The target was a YodC family protein from Gammaproteobacteria.

Target sequence: MSVKFKDGTVVKLKSGGPDMTVNSYSSAYDLYLCRWFVSGEIKDEPFKEAELEEVSRKEVSLSVNQSLADY

Starting antibody Fv, numbered sequentially along each chain: VH: EVQLVQSGAEVKKPGASVKVSCKASGFTILSYLMHWVRQRPGQGLEWIGWIRPSSGITMFDPKFQGKARITVDASISTAYLELSRLRSDDTAVYYCSRGGLDYWGQGTLVTVSS VL: AVVMTQTPLSLPVTLGQPASISCKSSQSLLDVLGKNSLNWFQQRPGQSPKRLIYLASKRASGVPDRFSGSGSGTDFTLKISRVEAEDLGVYYCWQNIGLLGTFGQGTKLEIK

The two are predicted to dock like this:
């Protein structure tokens, strides 16, 4: 089975929410660990593949610039 | 202000189960992982596991697989740790903490003795 | 599993002197954002743990600037520039690079 989202891929919940970066995928648990920043705090949470969609190339560029600026 | 308030001390016999609660206030529990950590008498901290309250997904240290169960009732902003088939070496203080381990409950002493 | 090894396990100190605690991980703690997933905690006698440092080097809110964290990858250090009586207790490192968190064994900081 190929991994749908590689490490470093920018994703978001299909239901809405912030852009997140895939940190790793665990095949043992079938979960993606995603990380993002909220008001200077790092957040990390696991998600199932079905919850996630890749952010488009255009949207990814805008979101990555904003996230780096918040650093 | 963020607070995590845990249920009171428990005394149990070997083979019993216990359910410890952790009530969150000052933040939305749906936005954070909730962790549980054990500390046996005179010992260090042991991470038990976490729950993602928005999805119910849980993760456990292999040592606690099948021993521990973590649940959340988001309607009352409360996380739970349930331990089954208690043994004397399960005697410990059990802490809840918010994701990032930035805020901690006061701890709940569970004593398992015959 | 990521193993966290702390040294020393016991650290006798003289008040007003510096203290240094080491934490080594069996795997790199660098994430895809270039941040180290390493945290330091203080537990005073009879109290719940308190986060001191996150992302290896960032002080948590309300933590005095005599505490500093450094290191990257697998080797990390917590330093106290001048130990005060309130600093006595046990210090733990904790990693959260993946789905499973792991604490170090703890370092007890105590008066000589």
């Amino acid at each position: 089975m190929s991994v749908k989202f590689k490490d470093g891929t920018v994703v978001k919940l299909k239901s809405g929410g912030p852009d997140m970066t895939v940190n790793s995928y665990s095949s043992a648990y079938d979960l993606y660990l995603c990380r993002w920043f909220v008001s200077g705090e790092i957040k990390d949470e696991p998600f199932k593949e079905a919850e996630l969609e890749e952010v488009s190339r255009k949207e990814v560029s805008l979101s990555v610039n904003q996230s780096l600026a918040d650093y | 202000e963020v607070q995590l308030v845990q249920s009171g001390a428990e005394v149990k016999k070997p083979g019993a189960s216990v359910k410890v609660s952790c009530k969150a206030s000052g933040f939305t529990i749906l936005s954070y992982l909730m962790h549980w950590v054990r500390q046996r008498p005179g010992q260090g901290l042991e991470w038990i596991g976490w729950i993602r309250p928005s999805s119910g997904i849980t993760m456990f240290d292999p040592k606690f697989q099948g021993k521990a169960r973590i649940t959340v009732d988001a309607s009352i902003s409360t996380a739970y740790l349930e331990l089954s088939r208690l043994r004397s070496d399960d005697t410990a203080v059990y802490y809840c903490s918010r994701g990032g381990l930035d805020y901690w409950g006061q701890g709940t002493l569970v004593t398992v003795s015959s | 599993a990521v193993v966290m090894t702390q040294t020393p396990l016991s650290l006798p100190v003289t008040l007003g002197q510096p203290a240094s605690i080491s934490c080594k991980s069996s795997q790199s703690l660098l994430d895809v954002l270039g941040k180290n997933s390493l945290n330091w905690f203080q537990q005073r006698p009879g109290q719940s743990p308190k986060r001191l440092i996150y992302l290896a080097s960032k002080r948590a809110s309300g933590v005095p600037d005599r505490f500093s964290g450094s290191g990257s990858g697998t080797d990390f250090t917590l330093k106290i520039s001048r130990v005060e009586a309130e600093d006595l207790g046990v210090y733990y490192c904790w990693q959260n690079i993946g789905l499973l968190g792991t604490f170090g064994q703890g370092t007890k900081l105590e008066i000589k």

All structures and binding changes here were predicted by computer, not measured in the lab.

## Trial 1: Heavy Ser31Val and Arg52Thr

Heavy Ser31Val and Arg52Thr came together. Ser31 had made a backbone hydrogen bond to target Lys43. Arg52 had formed salt bridges with target Glu45 and Glu51, hydrogen-bonded to the Pro46 backbone and rested against Phe47.

With both mutations, the binder was predicted to hold the target less firmly, so the starting design remained the incumbent, the best so far. No reliable pose emerged. Losing the arginine's charge and reach was a plausible cause, though neither mutation was tested alone.

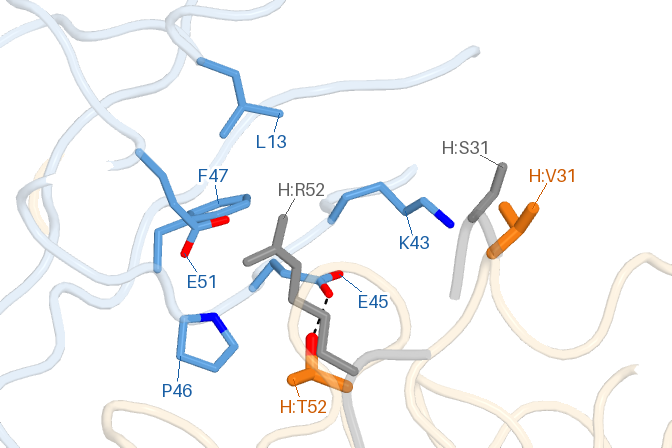
Heavy Ser31Val and Arg52Thr near target Lys43, Glu45, Pro46, Phe47 and Glu51, with old side chains gray, new ones orange and target residues blue. These views use one predicted model apiece and draw its polar contacts as dashes; only those that persist from model to model count as bonds in the text.

## Trial 2: Light Leu99Lys

Light Leu99Lys replaced a CDR-L3 leucine nestled against target Ser26, Tyr29, Leu31 and Leu33.

When this mutation was made, predicted binding went down, and it was dropped. The lysine's placement was uncertain, but this largely nonpolar patch would probably do little to repay the cost of stripping water from a charge.

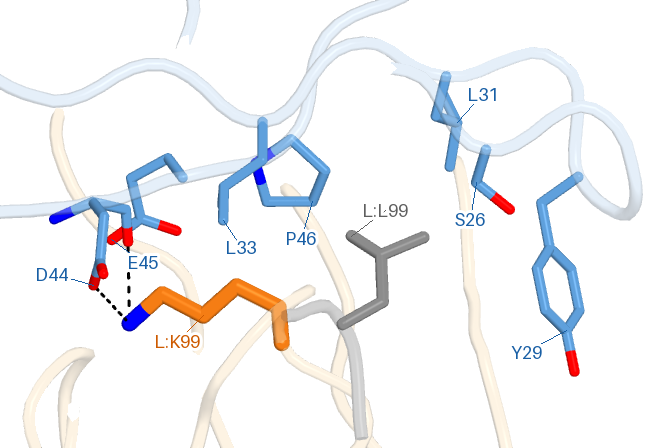
Light Leu99Lys near target Ser26, Tyr29, Leu31 and Leu33.

## Trial 3: Light Leu33Val

Light Leu33Val shortened a CDR-L1 side chain that lay against target Thr21 and Phe37.

Carrying valine, the modelled complex appeared less stable than the incumbent, so leucine stayed. The new contacts could not be read reliably. Valine is also hydrophobic, which suggested that reach or shape mattered here.

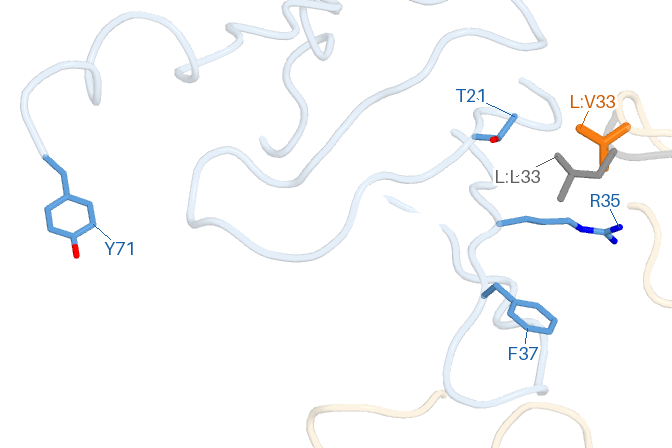
Light Leu33Val near target Thr21, Arg35 and Phe37.

## Trial 4: Heavy Arg98Lys

Heavy Arg98Lys changed a CDR-H3 residue that had no lasting contact with the target.

The mutation was predicted to be about neutral for binding and was not adopted. The variant's pose was unresolved, but keeping the charge at a position outside the contacts plausibly disturbed little.

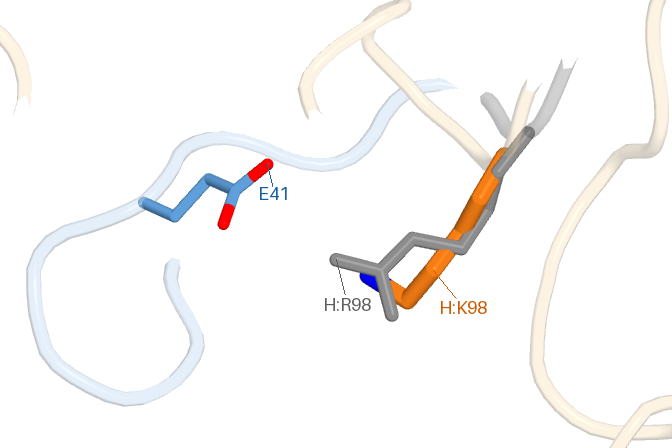
Heavy Arg98Lys with target Glu41.

## Trial 5: Light Lys58Asn

Light Lys58Asn removed a charge from CDR-L2, at a position that did not consistently touch the target.

The prediction was a likely poorer binder than the incumbent, and lysine was retained. With no old contact to lose and no trustworthy new pose, the contacts left this unexplained.

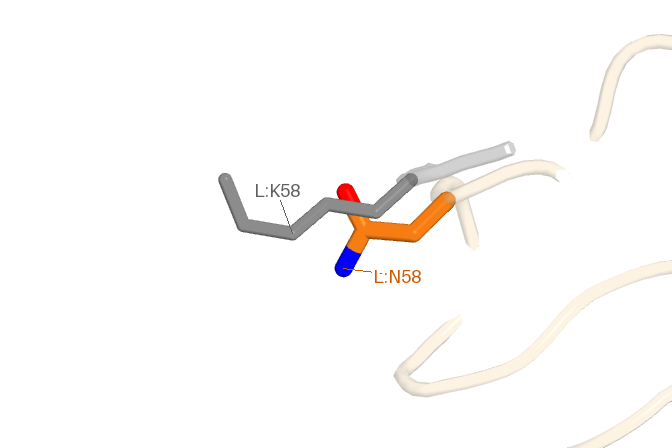
Light Lys58Asn, with no target residue close enough to draw.

## Trial 6: Light Leu33Glu

Light Leu33Glu put an acid in place of the leucine touching target Thr21 and Phe37.

In the prediction, the variant looked like neither a better nor a worse binder than the incumbent, which stayed. Glutamate touched and hydrogen-bonded to target Thr21 but lost Phe37. Light Val32 gained contact with target Asp7, while light Asp31 stopped packing against target Arg35. The gains may have offset the losses, with glutamate supplying reach that valine lacked.

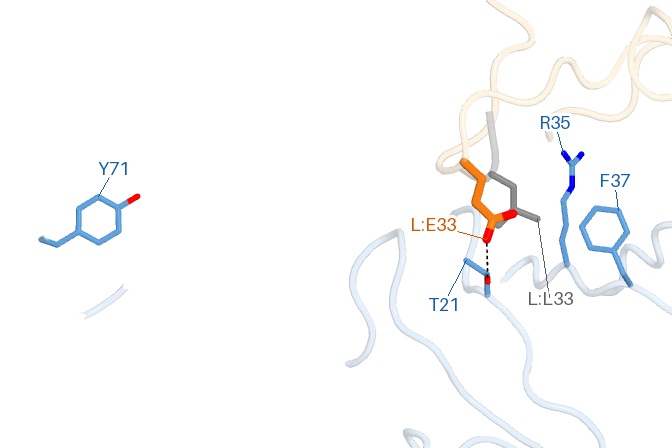
Light Leu33Glu near target Thr21, Arg35 and Phe37.

## Trial 7: Light Leu33Phe and Lys35Glu

Light Leu33Phe enlarged the same leucine beside target Thr21 and Phe37, while light Lys35Glu reversed the charge of a residue with no persistent target contact.

With the pair, the binder was predicted to hold the target far more firmly, and it became the incumbent. Phe33 lay against target Thr21, Arg35, Trp36, Phe37 and Ile42, whereas light Glu35 only grazed Phe37. Heavy Tyr32 also met target Lys43, and light Ile97 gained a backbone hydrogen bond to target Arg35. The broad ring probably covered this surface better than leucine, valine or glutamate, but its contribution could not be separated from the charge reversal.

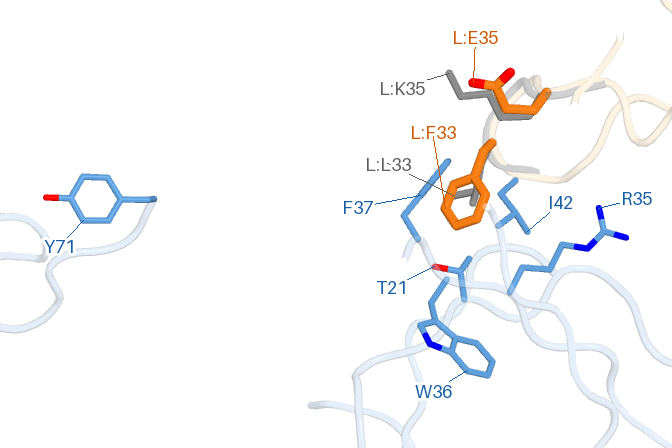
Light Leu33Phe and Lys35Glu near target Thr21, Arg35, Trp36, Phe37 and Ile42.

## Trial 8: Heavy Gly100Thr

Heavy Gly100Thr added a side chain in CDR-H3, where glycine had made no regular target contact.

The mutation was computed to be favorable for binding and was carried forward. Threonine brushed target Glu41 and Ile42, while the contacts just gained by heavy Tyr32 and light Ile97 fell away. It may have filled a small gap or restrained the loop, though such light contact did not fully explain the gain.

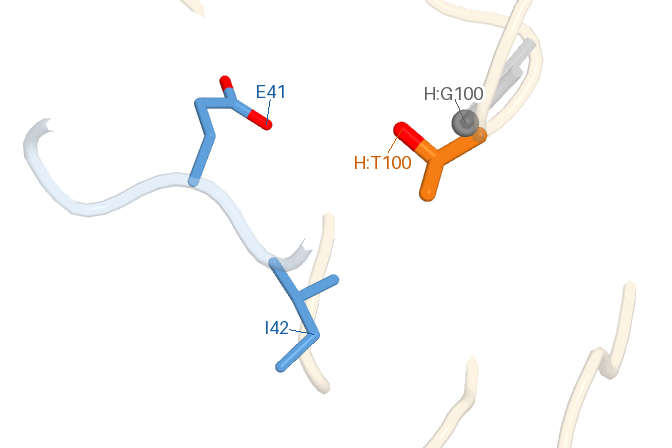
Heavy Gly100Thr near target Glu41 and Ile42.

## Trial 9: Heavy Arg52Lys and light Leu99Asp

Heavy Arg52Lys was paired with light Leu99Asp. In the incumbent, the arginine hydrogen-bonded to the target's Pro46 backbone, leaned on Phe47 and formed a salt bridge with Glu51. The leucine touched target Tyr29, Leu31 and Leu33.

The computed result was a likely far poorer binder than the incumbent, and both mutations were discarded. No dependable pose was found. Lysine keeps the charge but lacks arginine's flat array of hydrogen-bond donors, and aspartate, like the earlier lysine at light 99, brought charge to a nonpolar patch. Either or both could have been responsible.

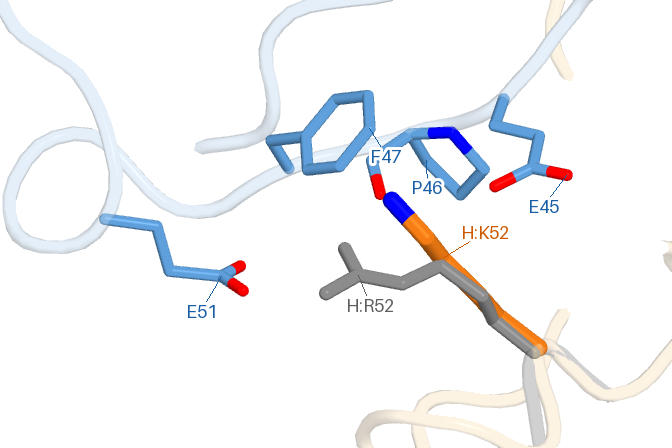
Heavy Arg52Lys, laid onto the earlier design's pose, near target Glu45, Pro46, Phe47 and Glu51.

## Trial 10: Light Ser37Ala

Light Ser37Ala removed the hydroxyl from a CDR-L1 serine that hydrogen-bonded to target Arg35.

The modelled variant looked like a better binder than the incumbent and replaced it. Alanine made only glancing contact with Arg35. An interface hydrogen bond must compensate for bonds given up with water, and perhaps the serine's had not, though the contacts alone did not show why.

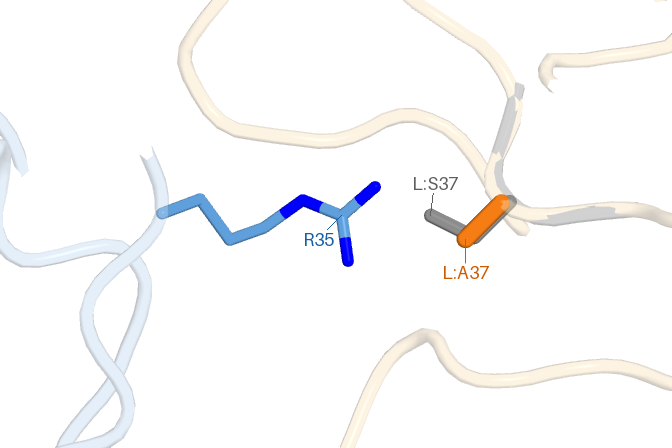
Light Ser37Ala beside target Arg35.

## Trial 11: Light Asn96Phe

Light Asn96Phe replaced a CDR-L3 asparagine that made a backbone hydrogen bond to target Arg35 and another hydrogen bond to target Asp44.

With phenylalanine, the binder was predicted to hold the target far less firmly, so asparagine stayed. The ring could not be placed with any certainty. It probably forfeited the bond to Asp44 and crowded a polar site.

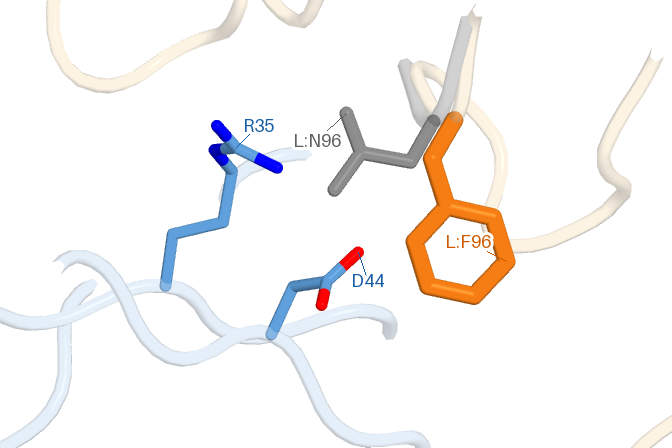
Light Asn96Phe, laid onto the earlier design's pose, near target Arg35 and Asp44.

## Trial 12: Heavy Thr100Arg

Heavy Thr100Arg put a long, positive side chain where threonine lightly touched target Glu41, Ile42 and Asp44.

On making this mutation, expected binding went down, and threonine was kept. Arginine pressed against target Ile42 and formed a salt bridge with Asp44, and light Ile97 regained its backbone hydrogen bond to target Arg35. However, the new charge also sat close to that positive Arg35, and repulsion may have outweighed the added contacts.

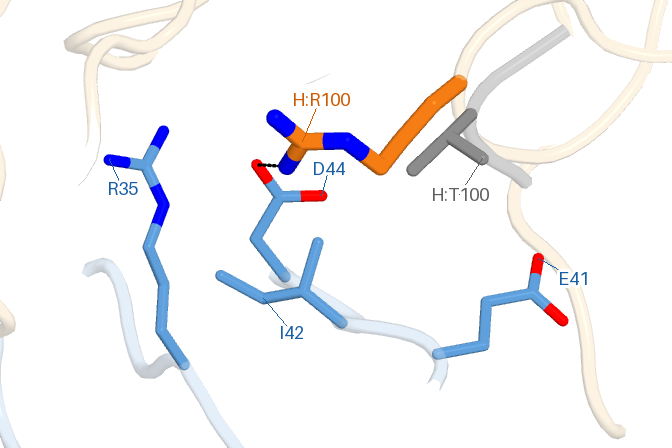
Heavy Thr100Arg near target Arg35, Glu41, Ile42 and Asp44.

## Trial 13: Light Val32Ser

Light Val32Ser replaced a CDR-L1 valine that sat against target Thr21 and Asn23 and made a backbone hydrogen bond to the latter.

Carrying serine, the predicted complex appeared far less stable than the incumbent, and the mutation was rejected. Its pose was unclear. Serine could in principle keep a backbone bond, so the likelier loss was valine's nonpolar bulk, which may also have positioned the loop.

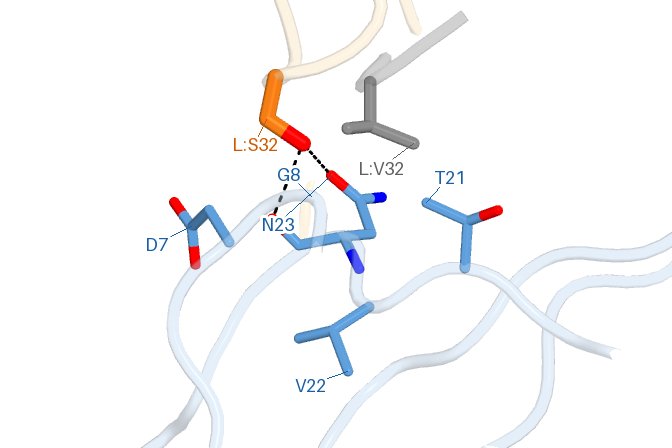
Light Val32Ser near target Asp7, Thr21 and Asn23.

## Trial 14: Light Leu30Val

Light Leu30Val trimmed a CDR-L1 residue with no sustained target contact.

The mutation was predicted to favor binding and joined the incumbent. Valine made no sustained contact either, so the interface offered no direct explanation. It might have adjusted the loop that presented light Asp31, Val32 and Phe33.

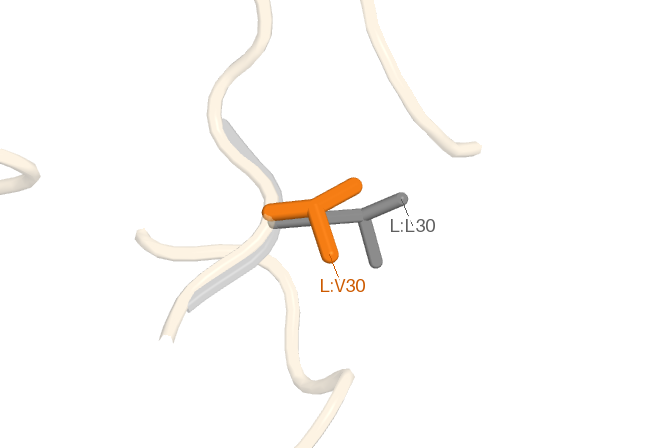
Light Leu30Val, with no target residue close enough to draw.

## Trial 15: Heavy Tyr32His

Heavy Tyr32His exchanged a CDR-H1 ring that just skimmed target Lys43 and Glu45.

By prediction, this binder was likely on par with the incumbent, and tyrosine remained. Histidine skimmed the same residues, suggesting a peripheral position where either ring would serve.

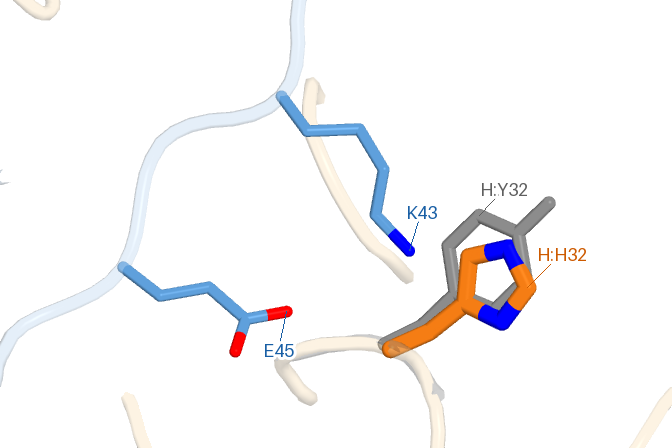
Heavy Tyr32His near target Lys43 and Glu45.

## Trial 16: Heavy Ser55Trp

Heavy Ser55Trp placed a bulky ring in CDR-H2, where serine had made faint contact with target Glu51.

The computed variant looked like a worse binder than the incumbent and was set aside. Tryptophan lay against target Lys48 and Glu51 and hydrogen-bonded to Glu51, while heavy Arg52 gained packing against target Pro46. These additions did not explain the decline, although shielding charged residues from water may have carried a cost.

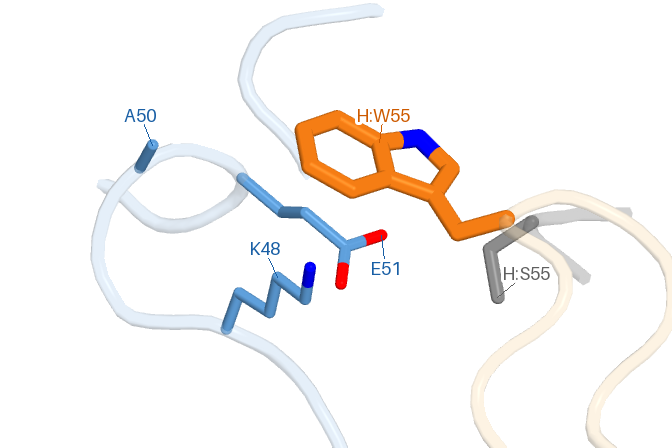
Heavy Ser55Trp near target Lys48, Ala50 and Glu51.

## The resulting design

The best design was the incumbent from trial 14, predicted to bind far better than the start. It carried heavy Gly100Thr and light Leu30Val, Leu33Phe, Lys35Glu and Ser37Ala, and its modelled interface was well defined.

Final sequence: VH: EVQLVQSGAEVKKPGASVKVSCKASGFTILSYLMHWVRQRPGQGLEWIGWIRPSSGITMFDPKFQGKARITVDASISTAYLELSRLRSDDTAVYYCSRGTLDYWGQGTLVTVSS VL: AVVMTQTPLSLPVTLGQPASISCKSSQSLVDVFGENALNWFQQRPGQSPKRLIYLASKRASGVPDRFSGSGSGTDFTLKISRVEAEDLGVYYCWQNIGLLGTFGQGTKLEIK

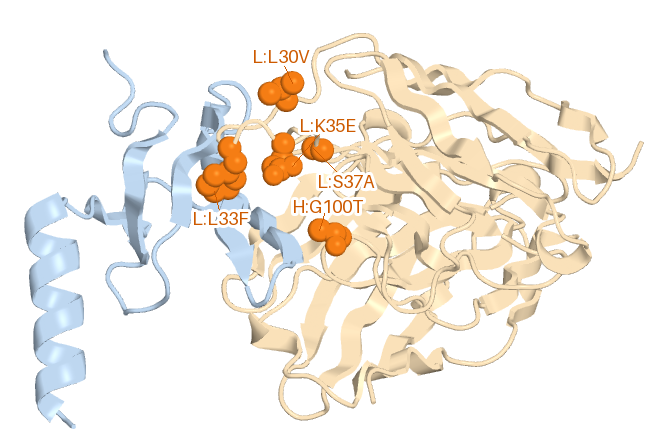
The whole final complex, with the target pale blue, the binder pale orange and side chains that differ from the start as orange spheres.

## What the target wanted

On the light chain, the predictions favored a compact nonpolar valine at 32 against target Thr21 and Asn23, a polar asparagine at 96 bonding to target Arg35 and Asp44, and a hydrophobic leucine at 99 against target Tyr29, Leu31 and Leu33. They also favored an aromatic ring at light 33 spanning target Thr21, Arg35, Trp36, Phe37 and Ile42, although it was tested only alongside light Glu35. Alanine was preferred at light 37 and valine at light 30, for less evident reasons.

On the heavy chain, they favored a modest, uncharged threonine at 100 beside target Ile42. Keeping arginine at heavy 52, facing target Glu45, Pro46, Phe47 and Glu51, also seemed preferable, though it was only ever mutated in pairs. Heavy Leu33, Trp50, Ile57 and Met59 supplied further packing, and light Asp31 and Arg51 formed salt bridges with target Arg35 and Glu41, respectively, but none of these was varied.

The predictions argued against charge at light 99, serine at light 32, a shortened side chain at light 33, bulky rings at light 96 or heavy 55, and arginine at heavy 100 near target Arg35. They also disfavored light Lys58Asn, despite that position's lack of regular contact with the target.